An exposed phenylalanine sits among the strands that form this site on the epsilon chain of ATP synthase from Alphaproteobacteria. Its partner here is a helical minibinder of 85 residues. Nothing has been measured in a lab: every structure and outcome is computed.

Target: MADRVEFELVSPQRLVKAQLVDMVVIPCSEGDIGVLPGHTPLIGTVRPGVVDMYENGKVSESIFVSGGFVEVTPDRCTLLAEEATYIHDLDQGTAQTRLDAGRQDLEKASSEIEKANAEASIKTAEAMLAALGVSSAAH

Starting binder: GEEIERIIRAALRIFESFVEFYGSKGDSAASRIARRLAREFYELLEEIEEEDDEEEREELFRELFAAFAEAWRLAKKKLAEAESR

Folding the sequences together gives this model.
């Protein structure tokens, strides 16, 4: 049985992370999962949120993802993310602007597709602000 | 380049796991959704691999994400419907 998990996080533009980790926590749509060596095989969808990688009992890296798909095997975890940003590269102003734009898009939306896209943008921006420890309420 | 090939292989691993999981449900609606997607998915991946323009490649990936998300949603829904009977 492997002692580590082979974690790979990719986005359409680049290979964001590829390394062995002790554990990785994935924000799956139906709840966070902690992936340890020997985890039961799983496929799922990912909601906007933070991926935390653990080494030696503590978080060694945190990456924000806007959504995607995940595959888990007993020794591997592969995440295909639509967007991925290291936590230390997130910007509060950018996230707030994205939230405001998404709220305006929702207000103007005239189709179910437009509403769903606007709601997804809002969820992503709210998750970015939450990851930064910032209230998503208006100032 | 080699980085694009790794991204394509990661997408392929996830897609193939999806097909294996839903394909194992016999000749169900979920299984048929997974099989129908397979041809389109491989065609999109080939287009992505052959596309030199970064903006066009990103658009092809957005198409891939949208198609996969919809197929995933439908397959999951059909499996849940079958299991509730």
């Amino acid at each position: 049985m492997a002692d580590r998990v082979e974690f790979e996080l990719v986005s359409p533009q680049r290979l964001v992370k590829a390394q062995l980790v002790d554990m990785v926590v994935i924000p799956c749509s139906e709840g966070d999962i902690g992936v340890l060596p020997g985890h039961t095989p799983l496929i799922g969808t990912v909601r906007p949120g933070v991926v935390d990688m653990y080494e030696n009992g503590k978080v060694s890296e945190s990456i924000f993802v806007s959504g995607g798909f995940v595959e888990v095997t007993p020794d591997r975890c592969t995440l295909l993310a639509e967007e991925a940003t290291y936590i230390h590269d997130l910007d509060q102003g950018t996230a707030q602007t994205r939230l405001d734009a998404g709220r305006q898009d929702l207000e103007k939306a005239s189709s179910e597709i437009e509403k769903a896209n606007a709601e997804a943008s809002i969820k992503t921006a709210e998750a970015m602000l939450a990851a930064l420890g910032v209230s998503s309420a208006a100032h | 380049g080699e980085e694009i090939e790794r991204i394509i292989r990661a997408a392929l691993r996830i897609f193939e796991s999806f097909v294996e999981f839903y394909g194992s449900k016999g000749d169900s609606a979920a299984s048929r959704i997974a099989r129908r997607l397979a041809r389109e998915f491989y065609e999109l991946l080939e287009e992505i691999e052959e596309e030199d323009d970064e903006e066009e490649r990103e658009e092809l990936f957005r198409e891939l994400f949208a198609a996969f998300a919809e197929a995933w949603r439908l397959a999951k829904k059909k499996l849940a419907e079958a299991e509730s009977r």

The binder presents helices 1 and 3 to the target. Every substitution is in the binder, and each round is compared with the current lead, initially the starting design.

Does binding get worse or better with p.Ala10Ser and p.Arg13Phe?

Prediction: Much worse, most likely. On helix 1, Ala10 rests on target Val10, while Arg13 forms a salt bridge with target Glu8, close to the like-charged target Arg76. The variant has no reliable pose. Phenylalanine cannot keep the bridge and serine adds polarity to a greasy contact, so either could be responsible.

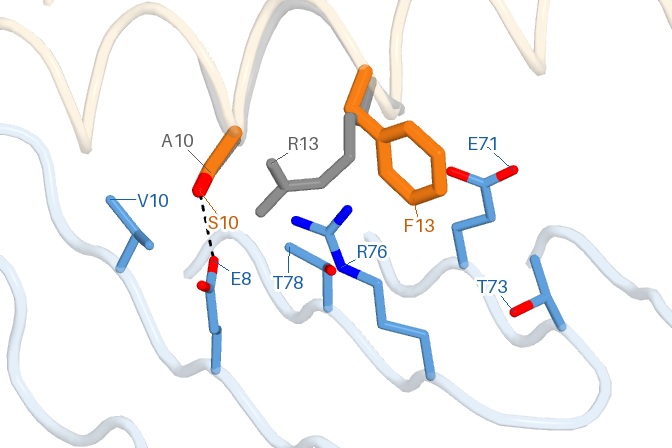
Substitutions p.Ala10Ser and p.Arg13Phe near target Glu8, Val10 and Arg76, with old side chains gray, new ones orange and target residues blue. Each close-up shows one of several predicted models, with close polar atoms joined by dashes; the text goes by what most predictions agree on, which may be fewer bonds.

Does p.Ile7Met strengthen binding?

Prediction: Yes, binding strengthens. Ile7, on helix 1, lies against target Val10 and Arg14. Methionine keeps both and reaches target Leu15, probably because its chain is longer and more flexible. Binder Arg13 also gains a hydrogen bond to target Thr78, though binder Ala10 and Phe65 lose their contacts with target Val10 and Phe69, respectively. This variant becomes the current lead.

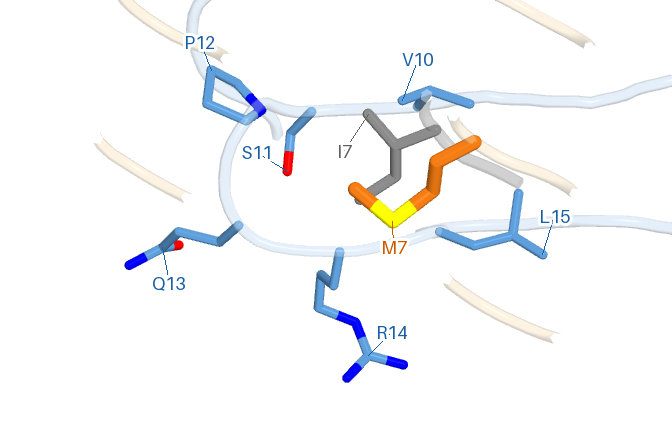
Substitution p.Ile7Met beside target Val10, Arg14 and Leu15.

Does p.Glu58Leu push affinity up or down?

Prediction: Sharply down. Glu58, on helix 3, rests against the target loop at Pro12 and Gln13 and hydrogen-bonds to Gln13. Leucine's side chain cannot make that bond, which may be why no convincing pose emerges.

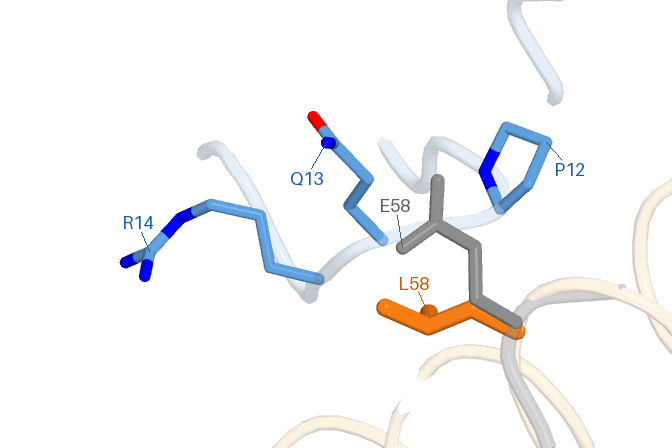
Substitution p.Glu58Leu near target Pro12 and Gln13, with the variant laid onto the earlier design's pose.

Does the variant with p.Glu58Arg and p.Arg62Ala bind better or worse than the current lead?

Prediction: Worse; binding drops. Arg58 hydrogen-bonds to the backbone of target Gln13 but lacks glutamate's packing against the loop. A turn along helix 3, Ala62 only grazes target Pro12, where arginine had packed. Thinner coverage of the loop is a plausible cause, but the two effects cannot be separated.

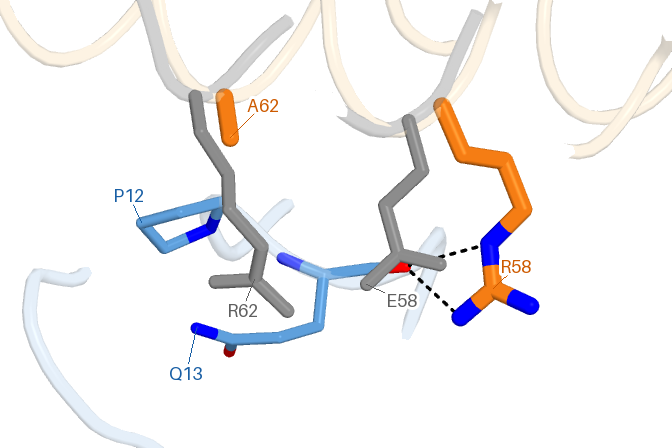
Substitutions p.Glu58Arg and p.Arg62Ala by target Pro12 and Gln13, with the old binder laid onto the new pose.

How do p.Ala69Ile and p.Arg73Tyr alter recognition of the target?

Prediction: Recognition worsens greatly. On helix 3, the binder's Ala69 sits against the target's Phe69, while Arg73 has no steady partner. The variant cannot be placed with confidence. A bulky, branched isoleucine may crowd the target ring, though this round alone cannot assign blame.

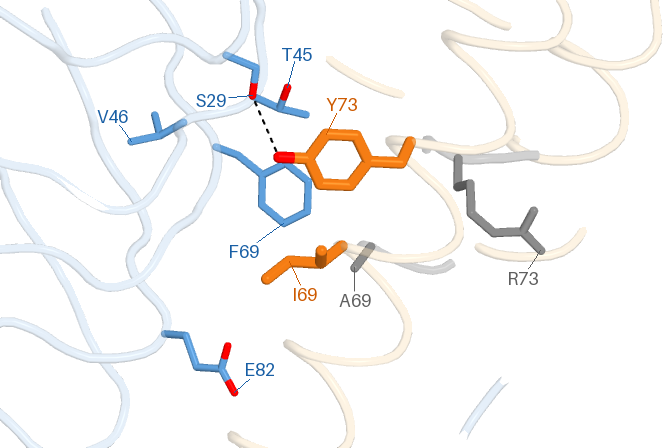
Substitutions p.Ala69Ile and p.Arg73Tyr near target Thr45, Phe69 and Glu82.

Would p.Trp72Phe be a step backward?

Prediction: Yes, a long one. Trp72, on helix 3, spreads across target Ile43, Gly44, Thr45 and Phe69. Phenylalanine yields no dependable pose, suggesting that a smaller, wholly nonpolar ring is a poor match for this patch.

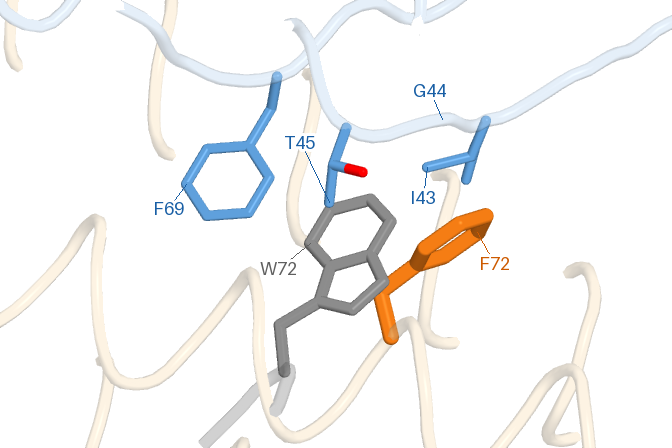
Substitution p.Trp72Phe by target Ile43, Gly44, Thr45 and Phe69.

Is binding worse or better with p.Phe21Pro and p.Ala66Leu?

Prediction: Far worse, most likely. Phe21, on helix 1, covers target Ile43, whereas Ala66, on helix 3, makes no lasting target contact. The variant finds no clear pose. Proline removes the aromatic ring and tends to break helices, making it the likelier culprit, although leucine could also disturb the binder.

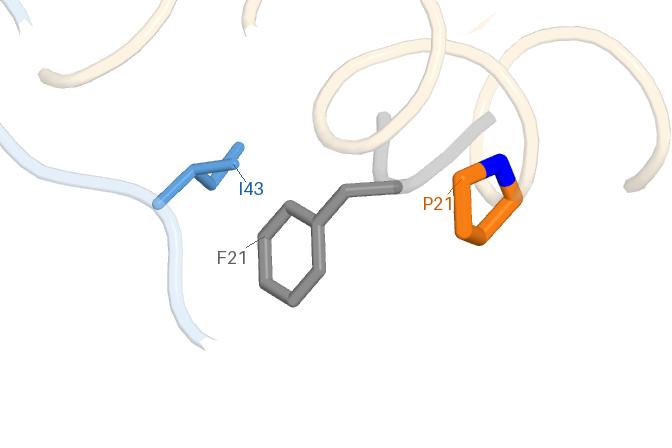
Substitution p.Phe21Pro near target Ile43, with the variant laid onto the earlier design's pose.

Do p.Glu58Gln and p.Trp72Tyr strengthen binding?

Prediction: No, binding gets weaker. Gln58 loses glutamate's hydrogen bond and only brushes target Pro12 and Gln13. Tyr72 keeps tryptophan's partners and adds a hydrogen bond to the backbone of target Ile43, which may explain why it holds a pose where phenylalanine does not. Elsewhere, binder Glu3 and Arg6 slip off target Leu15. Neither substitution is tested alone.

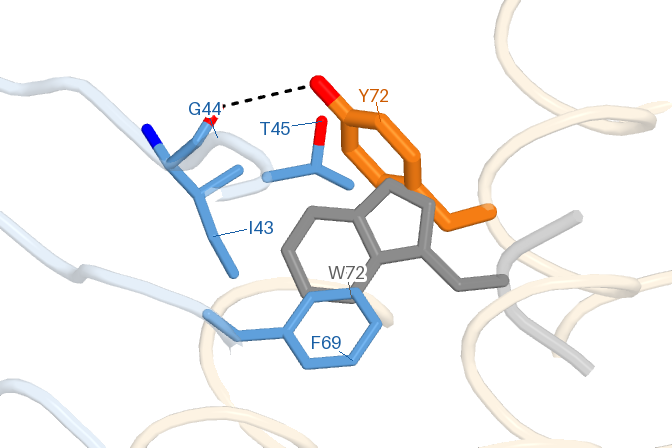
Substitution p.Trp72Tyr by target Ile43, Gly44, Thr45 and Phe69.

Do p.Ala11Pro and p.Phe18Gln move affinity up or down?

Prediction: A long way down. Pro11 packs against target Leu80, which alanine scarcely reaches, and position 18 only skims target Ile43 with either side chain. Binder Ile14 loses target Phe69 and Val70. These modest shifts hardly explain the drop; proline may distort helix 1, or losing Phe18 may loosen the binder's fold.

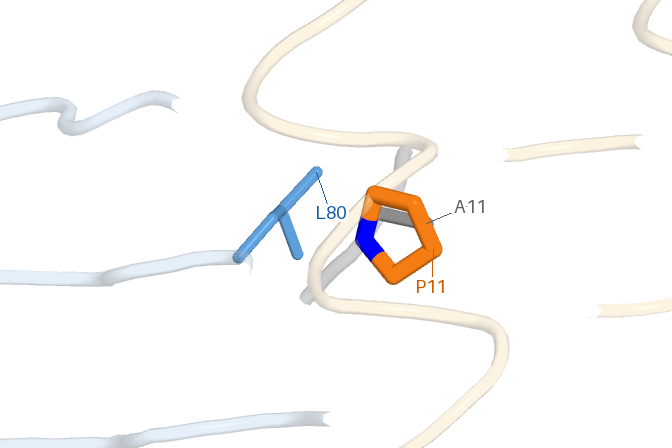
Substitution p.Ala11Pro beside target Leu80.

Is the variant with p.Met7Ile and p.Phe65Trp a better or worse binder than the current lead?

Prediction: Worse. Returning to Ile7 gives up target Leu15, undoing the second round. On helix 3, Trp65 keeps target Leu80 and Ala81 but trades Ser11 and Pro12 for Gly67, Gly68, Phe69 and Glu82. Binder Glu58 and Arg62 also come away from target Pro12. The reversal alone might explain the decline, so tryptophan's own effect is uncertain.

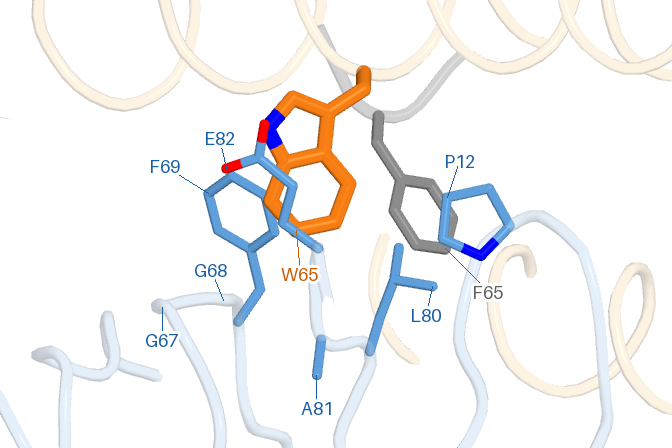
Substitution p.Phe65Trp among target Pro12, Phe69, Leu80, Ala81 and Glu82.

How does p.Glu58Ile change the way the binder recognises the target?

Prediction: Recognition worsens severely. Ile58 still lies against target Pro12 and Gln13, but the hydrogen bond is gone. Packing alone seems insufficient: both hydrophobic replacements here fare very badly, while the variants with arginine or glutamine lose less.

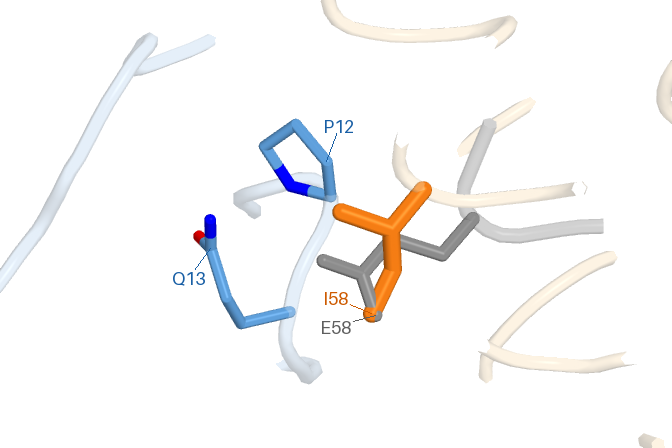
Substitution p.Glu58Ile against target Pro12 and Gln13.

Would p.Glu58Ile with p.Phe68Tyr set the binder back?

Prediction: Yes, a great deal. Besides losing the hydrogen bond to target Gln13, this variant adds a hydroxyl to Phe68, which meets target Phe69 from helix 3. No trustworthy pose remains. Ile58 is already very costly alone, so little can be concluded about tyrosine.

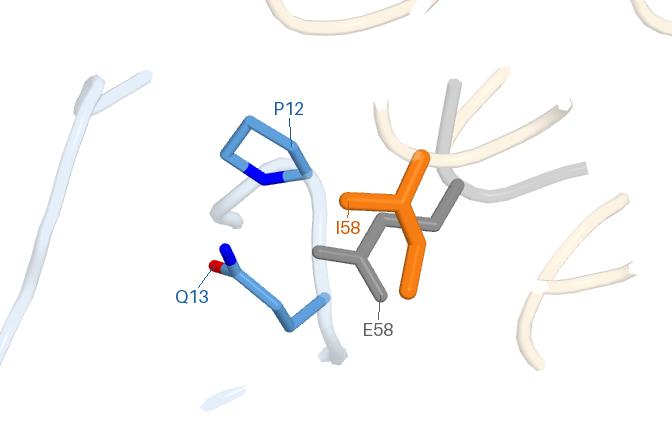
Substitution p.Glu58Ile near target Pro12 and Gln13.

Does binding get worse or better with p.Phe68His?

Prediction: Much worse, most likely. Histidine puts a smaller, polar ring where binder Phe68 lies against target Phe69, and the pose becomes uncertain. The contact appears to need a hydrophobic partner, with aromatic character alone being insufficient.

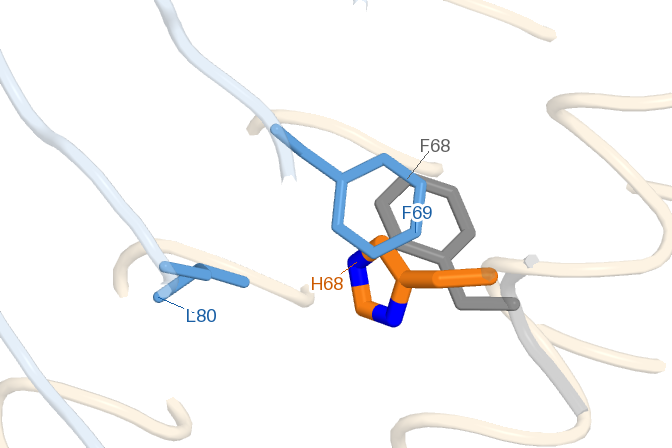
Substitution p.Phe68His near target Phe69 and Leu80, with the variant laid onto the earlier design's pose.

Do p.Ile14Val and p.Arg73Tyr strengthen binding?

Prediction: Yes, they strengthen it. On helix 1, the smaller Val14 keeps target Glu71, Thr78 and Leu80 but releases Phe69, Val70 and Leu79. Tyr73, like arginine, has no stable target contact, and binder Arg13 loses its hydrogen bond to target Thr78. The contacts do not explain the gain. Valine may ease crowding, but neither substitution can claim the credit alone. Both enter the current lead, and tolerance of Tyr73 points to Ile69 as the likelier problem in the fifth round.

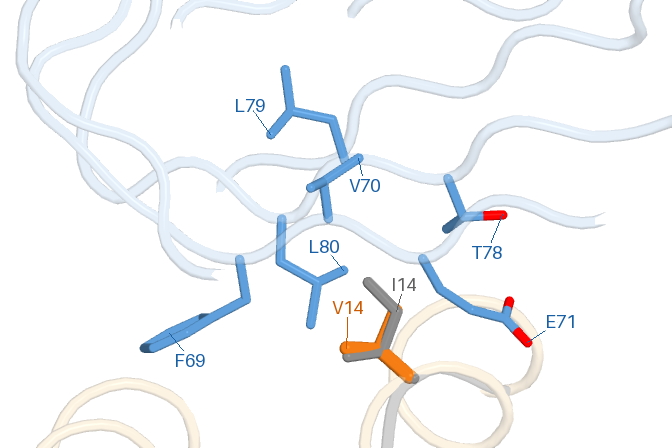
Substitution p.Ile14Val among target Phe69, Val70, Glu71, Thr78, Leu79 and Leu80.

Does p.Lys76Leu send affinity up or down?

Prediction: Steeply down. Lys76, on helix 3, forms a salt bridge with Glu30 in a target loop. Leucine is uncharged and finds no lasting partner, so the charge pair probably anchors this end of the helix.

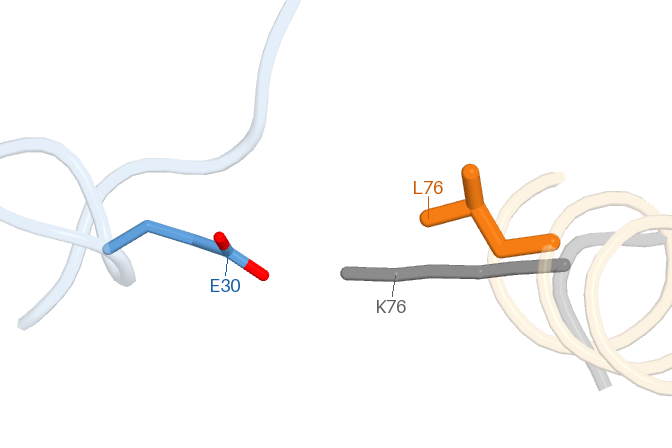
Substitution p.Lys76Leu near target Glu30.

Does the p.Phe61Leu variant bind better or worse than the current lead?

Prediction: Far worse. Phe61, on helix 3, packs against target Pro12, and leucine leaves no credible pose. Proline rings sit well on aromatic faces, which leucine cannot offer despite being hydrophobic.

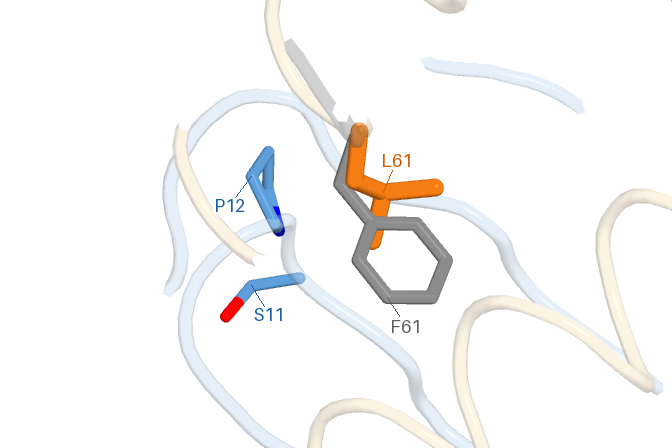
Substitution p.Phe61Leu near target Ser11 and Pro12, with the variant laid onto the earlier design's pose.

The best design overall carries p.Ile7Met, p.Ile14Val and p.Arg73Tyr. It is predicted to bind far better than the starting design, with a confidently modelled interface.

Final binder: GEEIERMIRAALRVFESFVEFYGSKGDSAASRIARRLAREFYELLEEIEEEDDEEEREELFRELFAAFAEAWYLAKKKLAEAESR

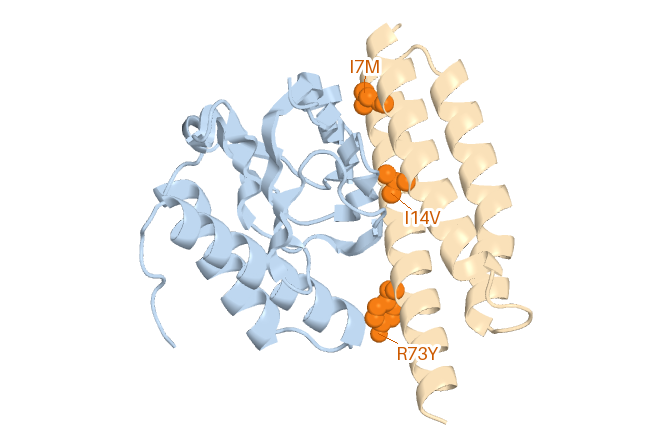
The whole final complex, with the target pale blue, the binder pale orange and side chains that differ from the start as orange spheres.

For this target, the predictions favor aromatic packing flanked by polar anchors. On helix 3, they favor Phe61 against target Pro12, Phe68 against target Phe69, and Trp72 across target Ile43, Gly44 and Thr45. The anchors are binder Glu58, hydrogen-bonded to target Gln13, and binder Lys76, paired with target Glu30. On helix 1, they favor a flexible Met7 reaching target Leu15.

Evidence from paired substitutions is less certain, but supports a compact Val14, a small Ala69, and keeping Arg13, Phe21, Arg62 and Phe65 in the binder. The predictions argue against hydrophobic replacements for the anchors, smaller or more polar substitutes for the key aromatics, and probably proline within helix 1.